Client: The target is a metalloregulator ArsR/SmtB family transcription factor.

Target sequence: MKNIYLFKALGEETKYKILKCLLSGELCACKIPEKIGKTQSNTSMHLAKLLKWGLIKSRRNGRMILYSIKDRRIEKIFKLIEG

Starting nanobody, numbered sequentially along the chain: EVQLVESGGGLVQAGDSLRLSCTASGRTVSTSIVAWFRQAPGKEREFVSVILPIYDVTDYADSVRGRFSISADSAKNTVYLQMNSLKPEDTAVYYCAVASLRYIRQVRDPNIYAHWGQGTQVTVSS

Predicted starting complex, target first:
């Protein structure tokens, strides 16, 4: 697993917000833009990168795409920084 | 008190390798953000590489990606920078620095690092 993408994701505002909103569990692609205050188009672009980097995963549920955290280090890191 | 001591610098030829070491005292590196920065004469200090040792999370400046490798030995409280395929443009004083994990979003910003080593000179001749 590539270790070099996690700092990049945490340091980019939109990717950081996506990861943070997924800490509470799986979310539909349709809900994420509203939760992070970004457009659907912008959010989808960042989600694609996070998927490619192996930090999140997706599954299809009917017409919906659901996202969740894949790299569990993310949860541990947020616990350390928030404390 | 926190102290960082770098070692391993020297004069080498282009294409050679060097390994830098940064040994910390007064602070555990395992759960700290530890980075290497470098400064060439007349230039600003620039980011080279960073590690969060406990989870082996790393990043690199584009100019060194694929040539340099950062690692840690938590038992020795030491961080290493393996520098391969050295080029004359890598010539600089190399500094290690440590920051609190709370700054994980700004790891490339030298201003978040509270403690710095004295630096070790790396000179690469053509």
């Amino acid at each position: 697993m590539k270790n070099i993408y996690l700092f990049k994701a945490l340091g980019e505002e939109t990717k950081y917000k996506i990861l943070k909103c997924l800490l509470s569990g799986e979310l539909c692609a349709c809900k994420i833009p509203e939760k992070i205050g970004k457009t659907q188009s912008n959010t989808s672009m960042h989600l694609a990168k996070l998927l490619k980097w192996g930090l999140i995963k997706s599954r299809r549920n009917g017409r919906m795409i659901l996202y969740s955290i894949k790299d569990r280090r993310i949860e541990k890191i947020f616990k350390l920084i928030e404390g | 008190e926190v102290q960082l001591v770098e070692s391993g610098g020297g004069l080498v030829q282009a294409g050679d390798s060097l390994r830098l070491s940064c040994t910390a005292s007064g602070r555990t590196v395992s759960t700290s953000i530890v980075a290497w920065f470098r400064q060439a004469p007349g230039k600003e200090r620039e980011f080279v590489s960073v590690i969060l040792p406990i989870y082996d999370v790393t990043d690199y400046a584009d100019s060194v990606r694929g040539r340099f490798s950062i690692s840690a030995d938590s038992a020795k409280n030491t961080v290493y920078l393996q520098m391969n395929s050295l080029k004359p443009e890598d010539t600089a004083v190399y500094y290690c620095a440590v920051a609190s994990l709370r700054y994980i979003r700004q790891v490339r910003d030298p201003n978040i690092y509270a403690h710095w080593g004295q630096g070790t000179q790396v000179t690469v001749s053509s």

Consultant: Every structure and binding outcome here comes from computation, not measurement.

Client: What does Arg102→Asn in the binder's CDR3 do?

Consultant: Computed binding stays about level. Arg102 has no stable partner on the target, and asparagine only grazes the target's Ile81, so there seems little to lose or gain. The starting design remains the incumbent, the best so far and the base for each new variant.

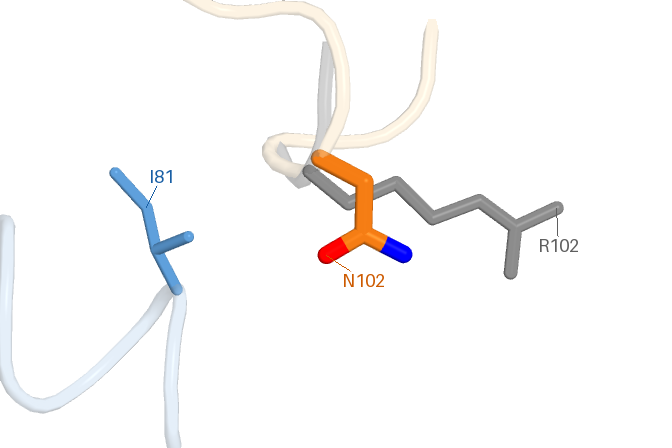
Arg102→Asn near target Ile81, with the old side chain gray, the new one orange and the target blue. The close-ups each come from a single predicted structure, whose polar contacts are dashed; the discussion ignores those that don't recur across predictions.

Client: And Ile104→Thr, in the same loop?

Consultant: The modelled interaction gets far weaker, so isoleucine stays. It rests against the target's Phe7, Leu10 and Ile81, whereas the variant has no reliable bound structure. A smaller, polar side chain probably suits that hydrophobic patch poorly.

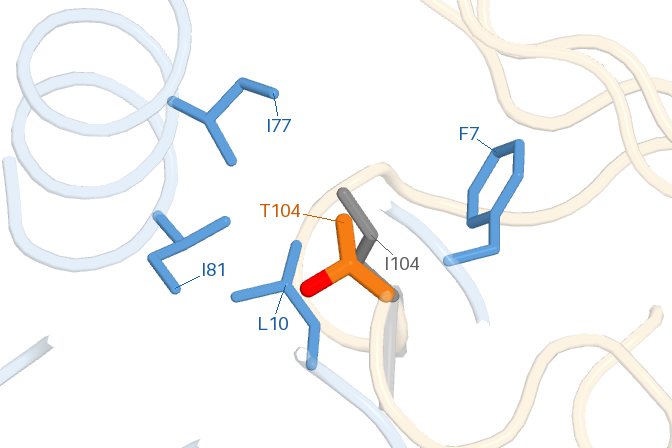
Ile104→Thr overlaid on the incumbent's pose, with target Phe7, Leu10, Ile77 and Ile81.

Client: What about Arg105→Ser next door?

Consultant: Computed binding goes down sharply, and the edit is dropped. Arginine lies against the target's Tyr16; with serine, the binder cannot be placed with confidence. Serine may lack both the reach and the positive charge that suit an aromatic ring.

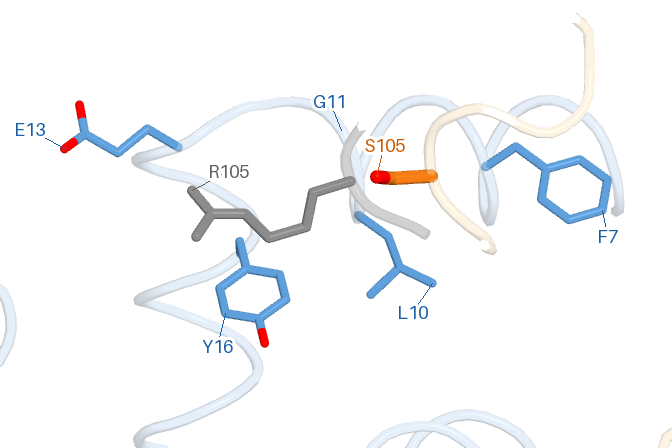
Arg105→Ser with target Phe7, Leu10, Gly11, Glu13 and Tyr16.

Client: How does Val107→Tyr in CDR3 fare?

Consultant: Computed binding goes up, making this variant the incumbent. Valine contacts the target's Phe7, while tyrosine also reaches Gly11, where the absence of a side chain plausibly leaves room for a ring. Elsewhere, binder Ile33 and Leu52 pick up Phe7 and binder Asp59 forms a salt bridge with target Lys8, though Ile104 loses target Ile81.

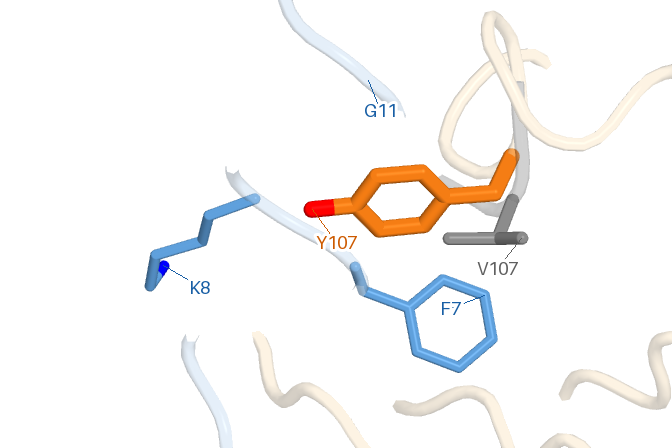
Val107→Tyr with target Phe7, Lys8 and Gly11.

Client: What happens with Thr58→Met in CDR2?

Consultant: The modelled interaction gets stronger, and Met58 joins Tyr107 in the incumbent. Threonine only brushes the target's Ile4 and Phe7. Methionine settles against target Asn3 and Ile4, with a hydrogen bond between its backbone and Asn3's. Its longer, flexible side chain may help seat the loop on that helix. Meanwhile, target Ile81 regains binder Ile104 and loses Leu101.

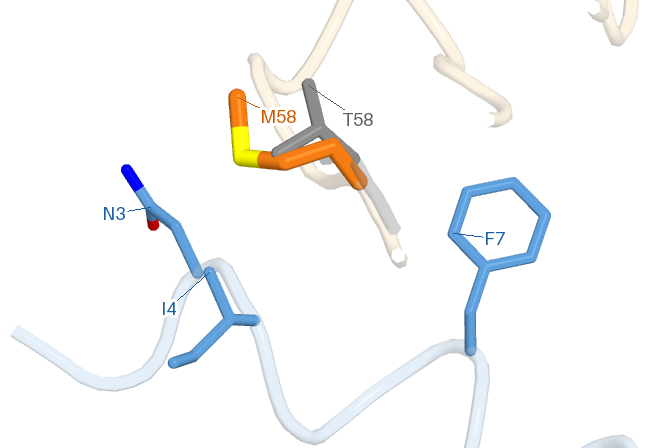
Thr58→Met with target Asn3, Ile4 and Phe7.

Client: Back in CDR3, what about Tyr107→Leu?

Consultant: Computed binding goes down a long way, so tyrosine is kept. It covers the target's Phe7 and Gly11, and the leucine variant yields no trustworthy pose. Since valine also trails tyrosine, the site seems to prefer a broad ring to a branched aliphatic group.

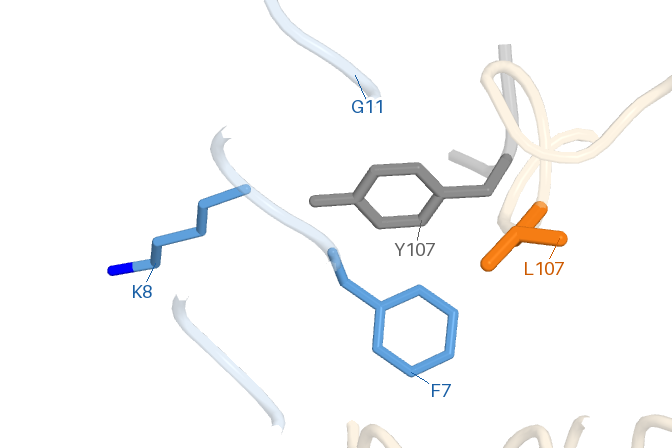
Tyr107→Leu with target Phe7, Lys8 and Gly11.

Client: And Ile104→Tyr?

Consultant: The modelled interaction gets much weaker, and the incumbent stands. Isoleucine here touches the target's Phe7 and Ile81; with tyrosine, the binding geometry is uncertain. Taken with the threonine result, this suggests a space suited to a medium-sized, nonpolar side chain.

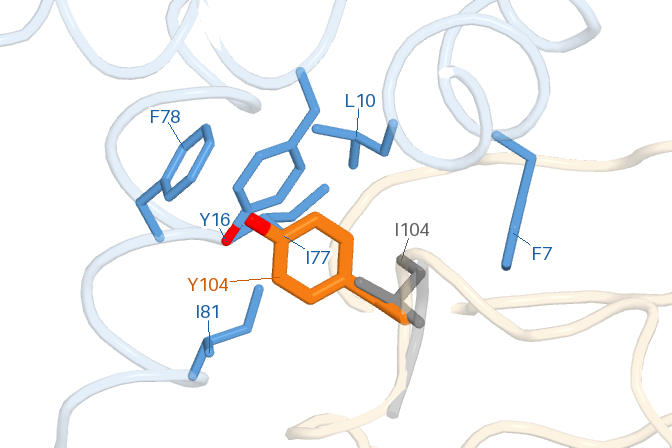
Ile104→Tyr overlaid on the incumbent's pose, with target Phe7, Leu10, Tyr16, Ile77, Phe78 and Ile81.

Client: What does Asp56→Glu do in CDR2?

Consultant: Computed binding is essentially unchanged, so aspartate stays. Both residues hydrogen-bond to the target's Asn3 through their own backbone, which may be why side-chain length matters little. Binder Ile104 loses target Ile81 at no evident cost.

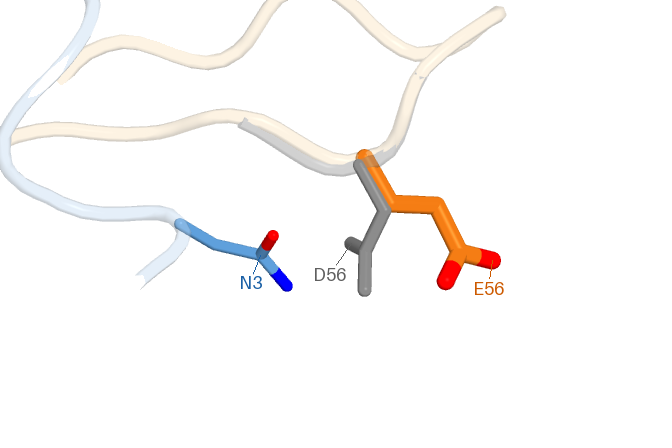
Asp56→Glu beside target Asn3.

Client: How about Leu101→Arg in CDR3?

Consultant: Computed binding goes down, and leucine is retained. Leucine contacts the target's Leu80; arginine keeps that contact, hydrogen-bonds to Leu80's backbone and reaches Ile81. Binder Leu52 and Val57 gain contacts too. However, Asp56 loses its hydrogen bond to target Asn3, and Asp59 its salt bridge to target Lys8. Those losses may outweigh the gains.

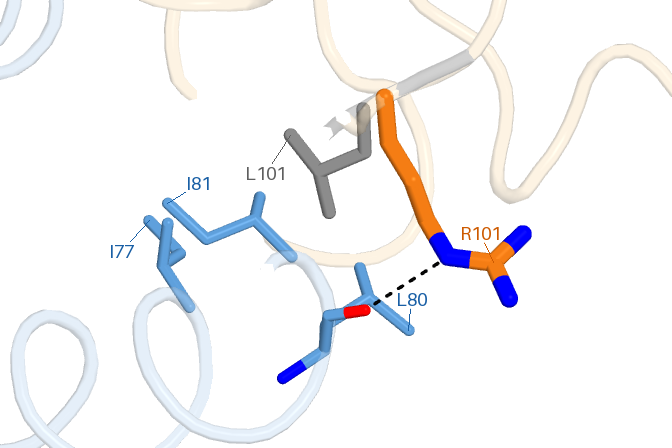
Leu101→Arg with target Ile77, Leu80 and Ile81.

Client: And Arg105→Tyr?

Consultant: The modelled interaction gets weaker, so arginine stays. Tyrosine preserves the contact with target Tyr16 and adds Gly11, while binder Leu101 gains target Ile81. But binder Met58 loses its hold on target Asn3 and Ile4, backbone hydrogen bond included. Fitting the ring in CDR3 may come at CDR2's expense, and the lost charge could also matter.

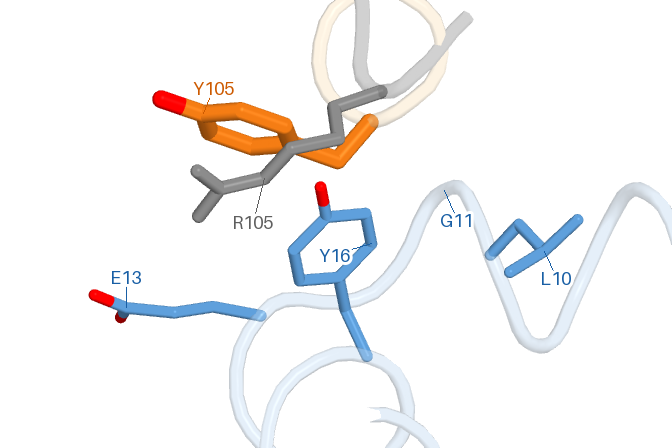
Arg105→Tyr with target Leu10, Gly11, Glu13 and Tyr16.

Client: In CDR1, what comes of Ile33→Val?

Consultant: Computed binding holds steady, and the incumbent is unchanged. Isoleucine leans on the target's Phe7, which the shorter valine scarcely reaches. That contact appears dispensable, perhaps because other binder residues surround the ring.

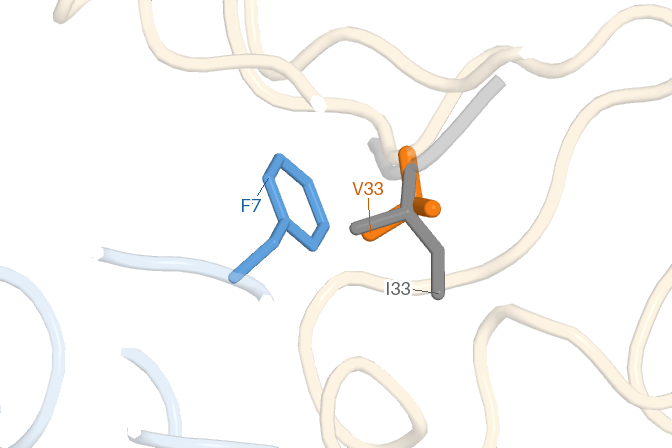
Ile33→Val beside target Phe7.

Client: What about Leu52→Ile in CDR2?

Consultant: Computed binding goes down steeply, and the edit is discarded. Leucine spans the target's Phe7 and Ile77, while the variant gives no dependable complex. The two side chains are the same size, so shape is the likely cause: isoleucine branches closer to the backbone and may fit badly there.

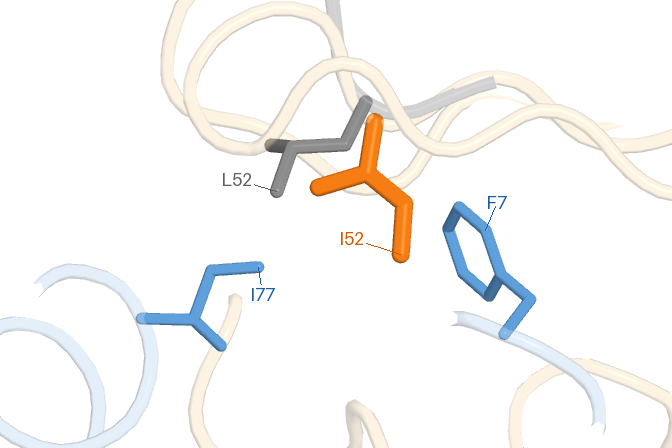
Leu52→Ile overlaid on the incumbent's pose, with target Phe7 and Ile77.

Client: How does Arg105→Leu in CDR3 turn out?

Consultant: The modelled interaction gets far weaker, so arginine again remains. Its contact with target Tyr16 gives way to a complex too uncertain to interpret. With serine, tyrosine and leucine all falling short, length combined with positive charge seems important, plausibly because the target's Glu13 is nearby.

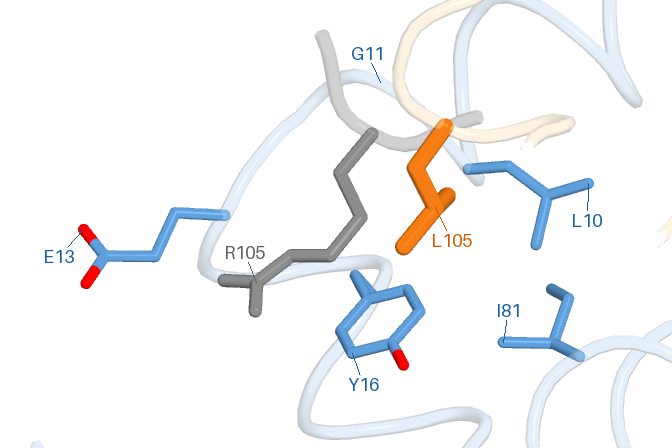
Arg105→Leu with target Leu10, Gly11, Glu13, Tyr16 and Ile81.

Client: And Asp59→Ser in CDR2?

Consultant: Computed binding hardly moves, and aspartate is kept. Serine still touches the target's Phe7 but gives up the packing and salt bridge with Lys8. Binder Arg108 is also no longer close to that lysine, so reduced repulsion may offset the loss.

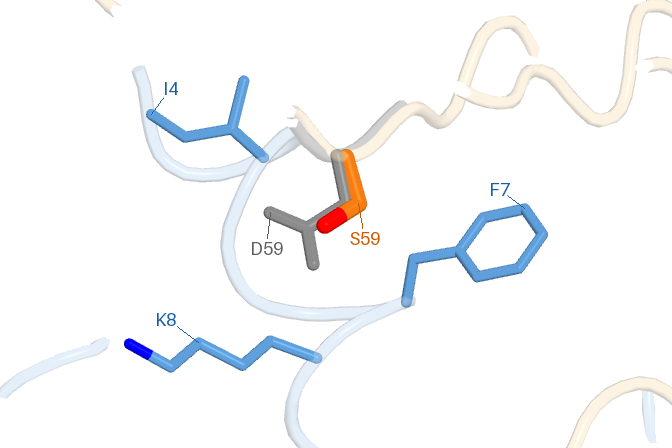
Asp59→Ser with target Ile4, Phe7 and Lys8.

Client: What does Val57→Ile do in that loop?

Consultant: The modelled interaction gets far stronger, and this variant becomes the incumbent. Isoleucine keeps valine's contacts with target Leu6 and Phe7 and adds Asn3, so its extra carbon probably fills space along the helix. Binder Thr31, Tyr60 and Leu101 gain target Leu80, Ile4 and Ile81 respectively, while Leu52 loses Phe7 and Ile104 loses Ile81. That wider resettling may contribute.

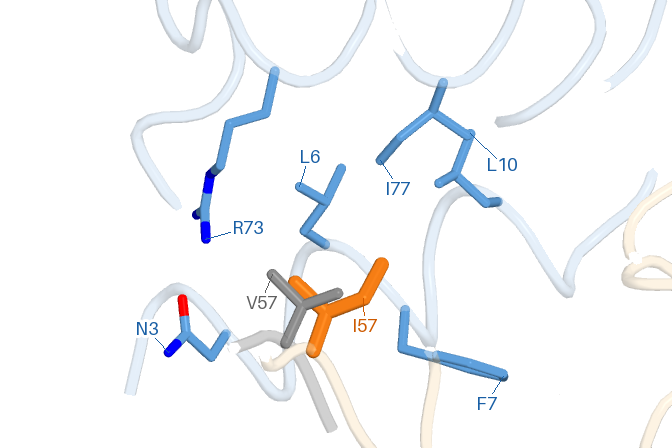
Val57→Ile with target Asn3, Leu6, Phe7, Leu10, Arg73 and Ile77.

Client: How about Arg102→Tyr in CDR3?

Consultant: Computed binding goes down heavily, so the incumbent stands. Arginine only skims the target's Ile81, and the tyrosine variant has no convincing pose. The contacts do not explain this, especially as asparagine is tolerated here in the starting design.

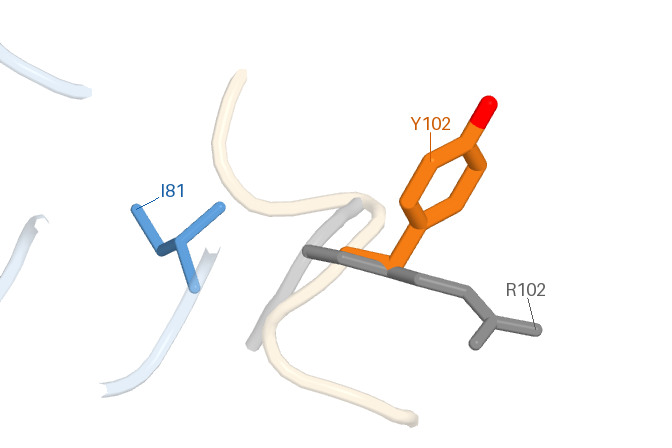
Arg102→Tyr overlaid on the incumbent's pose, near target Ile81.

Client: And Asp59→Gln in CDR2?

Consultant: The modelled interaction is about as strong as before, and the edit is not carried forward. Glutamine keeps the contact with target Phe7 and trades the Lys8 salt bridge for a hydrogen bond to the backbone of target Ile4. Binder Arg65 and Arg108 also cease to sit near Lys8. As with serine, the salt bridge looks replaceable.

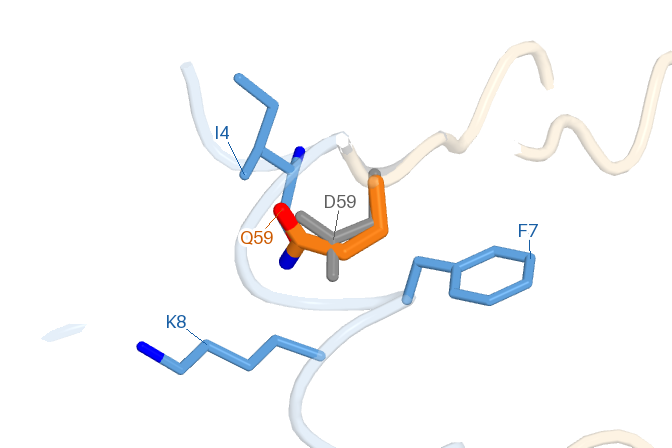
Asp59→Gln with target Ile4, Phe7 and Lys8.

Client: Which design comes out best overall?

Consultant: The incumbent carrying Val57→Ile, Thr58→Met and Val107→Tyr. Its modelled interaction is far stronger than the starting design's, and its interface is predicted with confidence.

Final sequence: EVQLVESGGGLVQAGDSLRLSCTASGRTVSTSIVAWFRQAPGKEREFVSVILPIYDIMDYADSVRGRFSISADSAKNTVYLQMNSLKPEDTAVYYCAVASLRYIRQYRDPNIYAHWGQGTQVTVSS

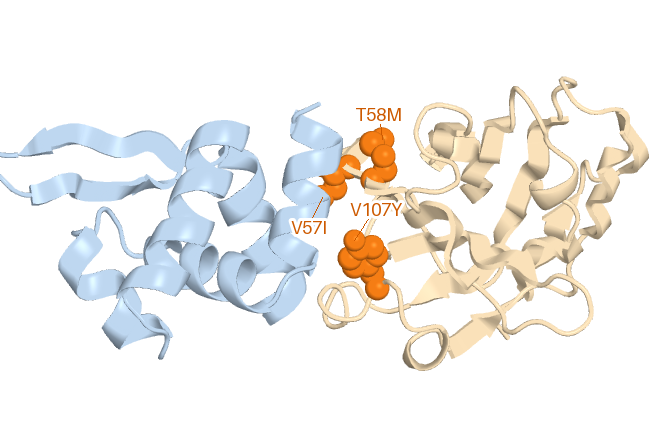
The whole final complex, with the target pale blue, the binder pale orange and the side chains that differ from the start as orange spheres.

Client: So what does this target want from a binder?

Consultant: The predictions favor closely fitted, mostly hydrophobic coverage of its helices, centered on Phe7 and extending to Ile77, Leu80 and Ile81. In the binder's CDR2, that means isoleucine at 57 against target Asn3, Leu6 and Phe7, methionine at 58 against Asn3 and Ile4, and leucine at 52 against Ile77. Binder Tyr55 also lies along target Arg73, Lys76 and Ile77, though no variant tests it.

In CDR3, they favor a medium-sized nonpolar residue at 104, an aromatic ring at 107 over target Phe7 and Gly11, and leucine over arginine at 101. Position 105 does best with arginine, which in the final model lies against target Tyr16 and forms a salt bridge with Glu13.

Binder positions 33, 56 and 59 tolerate the edits tried. The predictions argue against threonine or tyrosine at 104, isoleucine at 52, leucine at 107, tyrosine at 102 and giving up Arg105. They also suggest judging each edit across the whole interface, since a new contact in one loop can come with the loss of hydrogen bonds in another.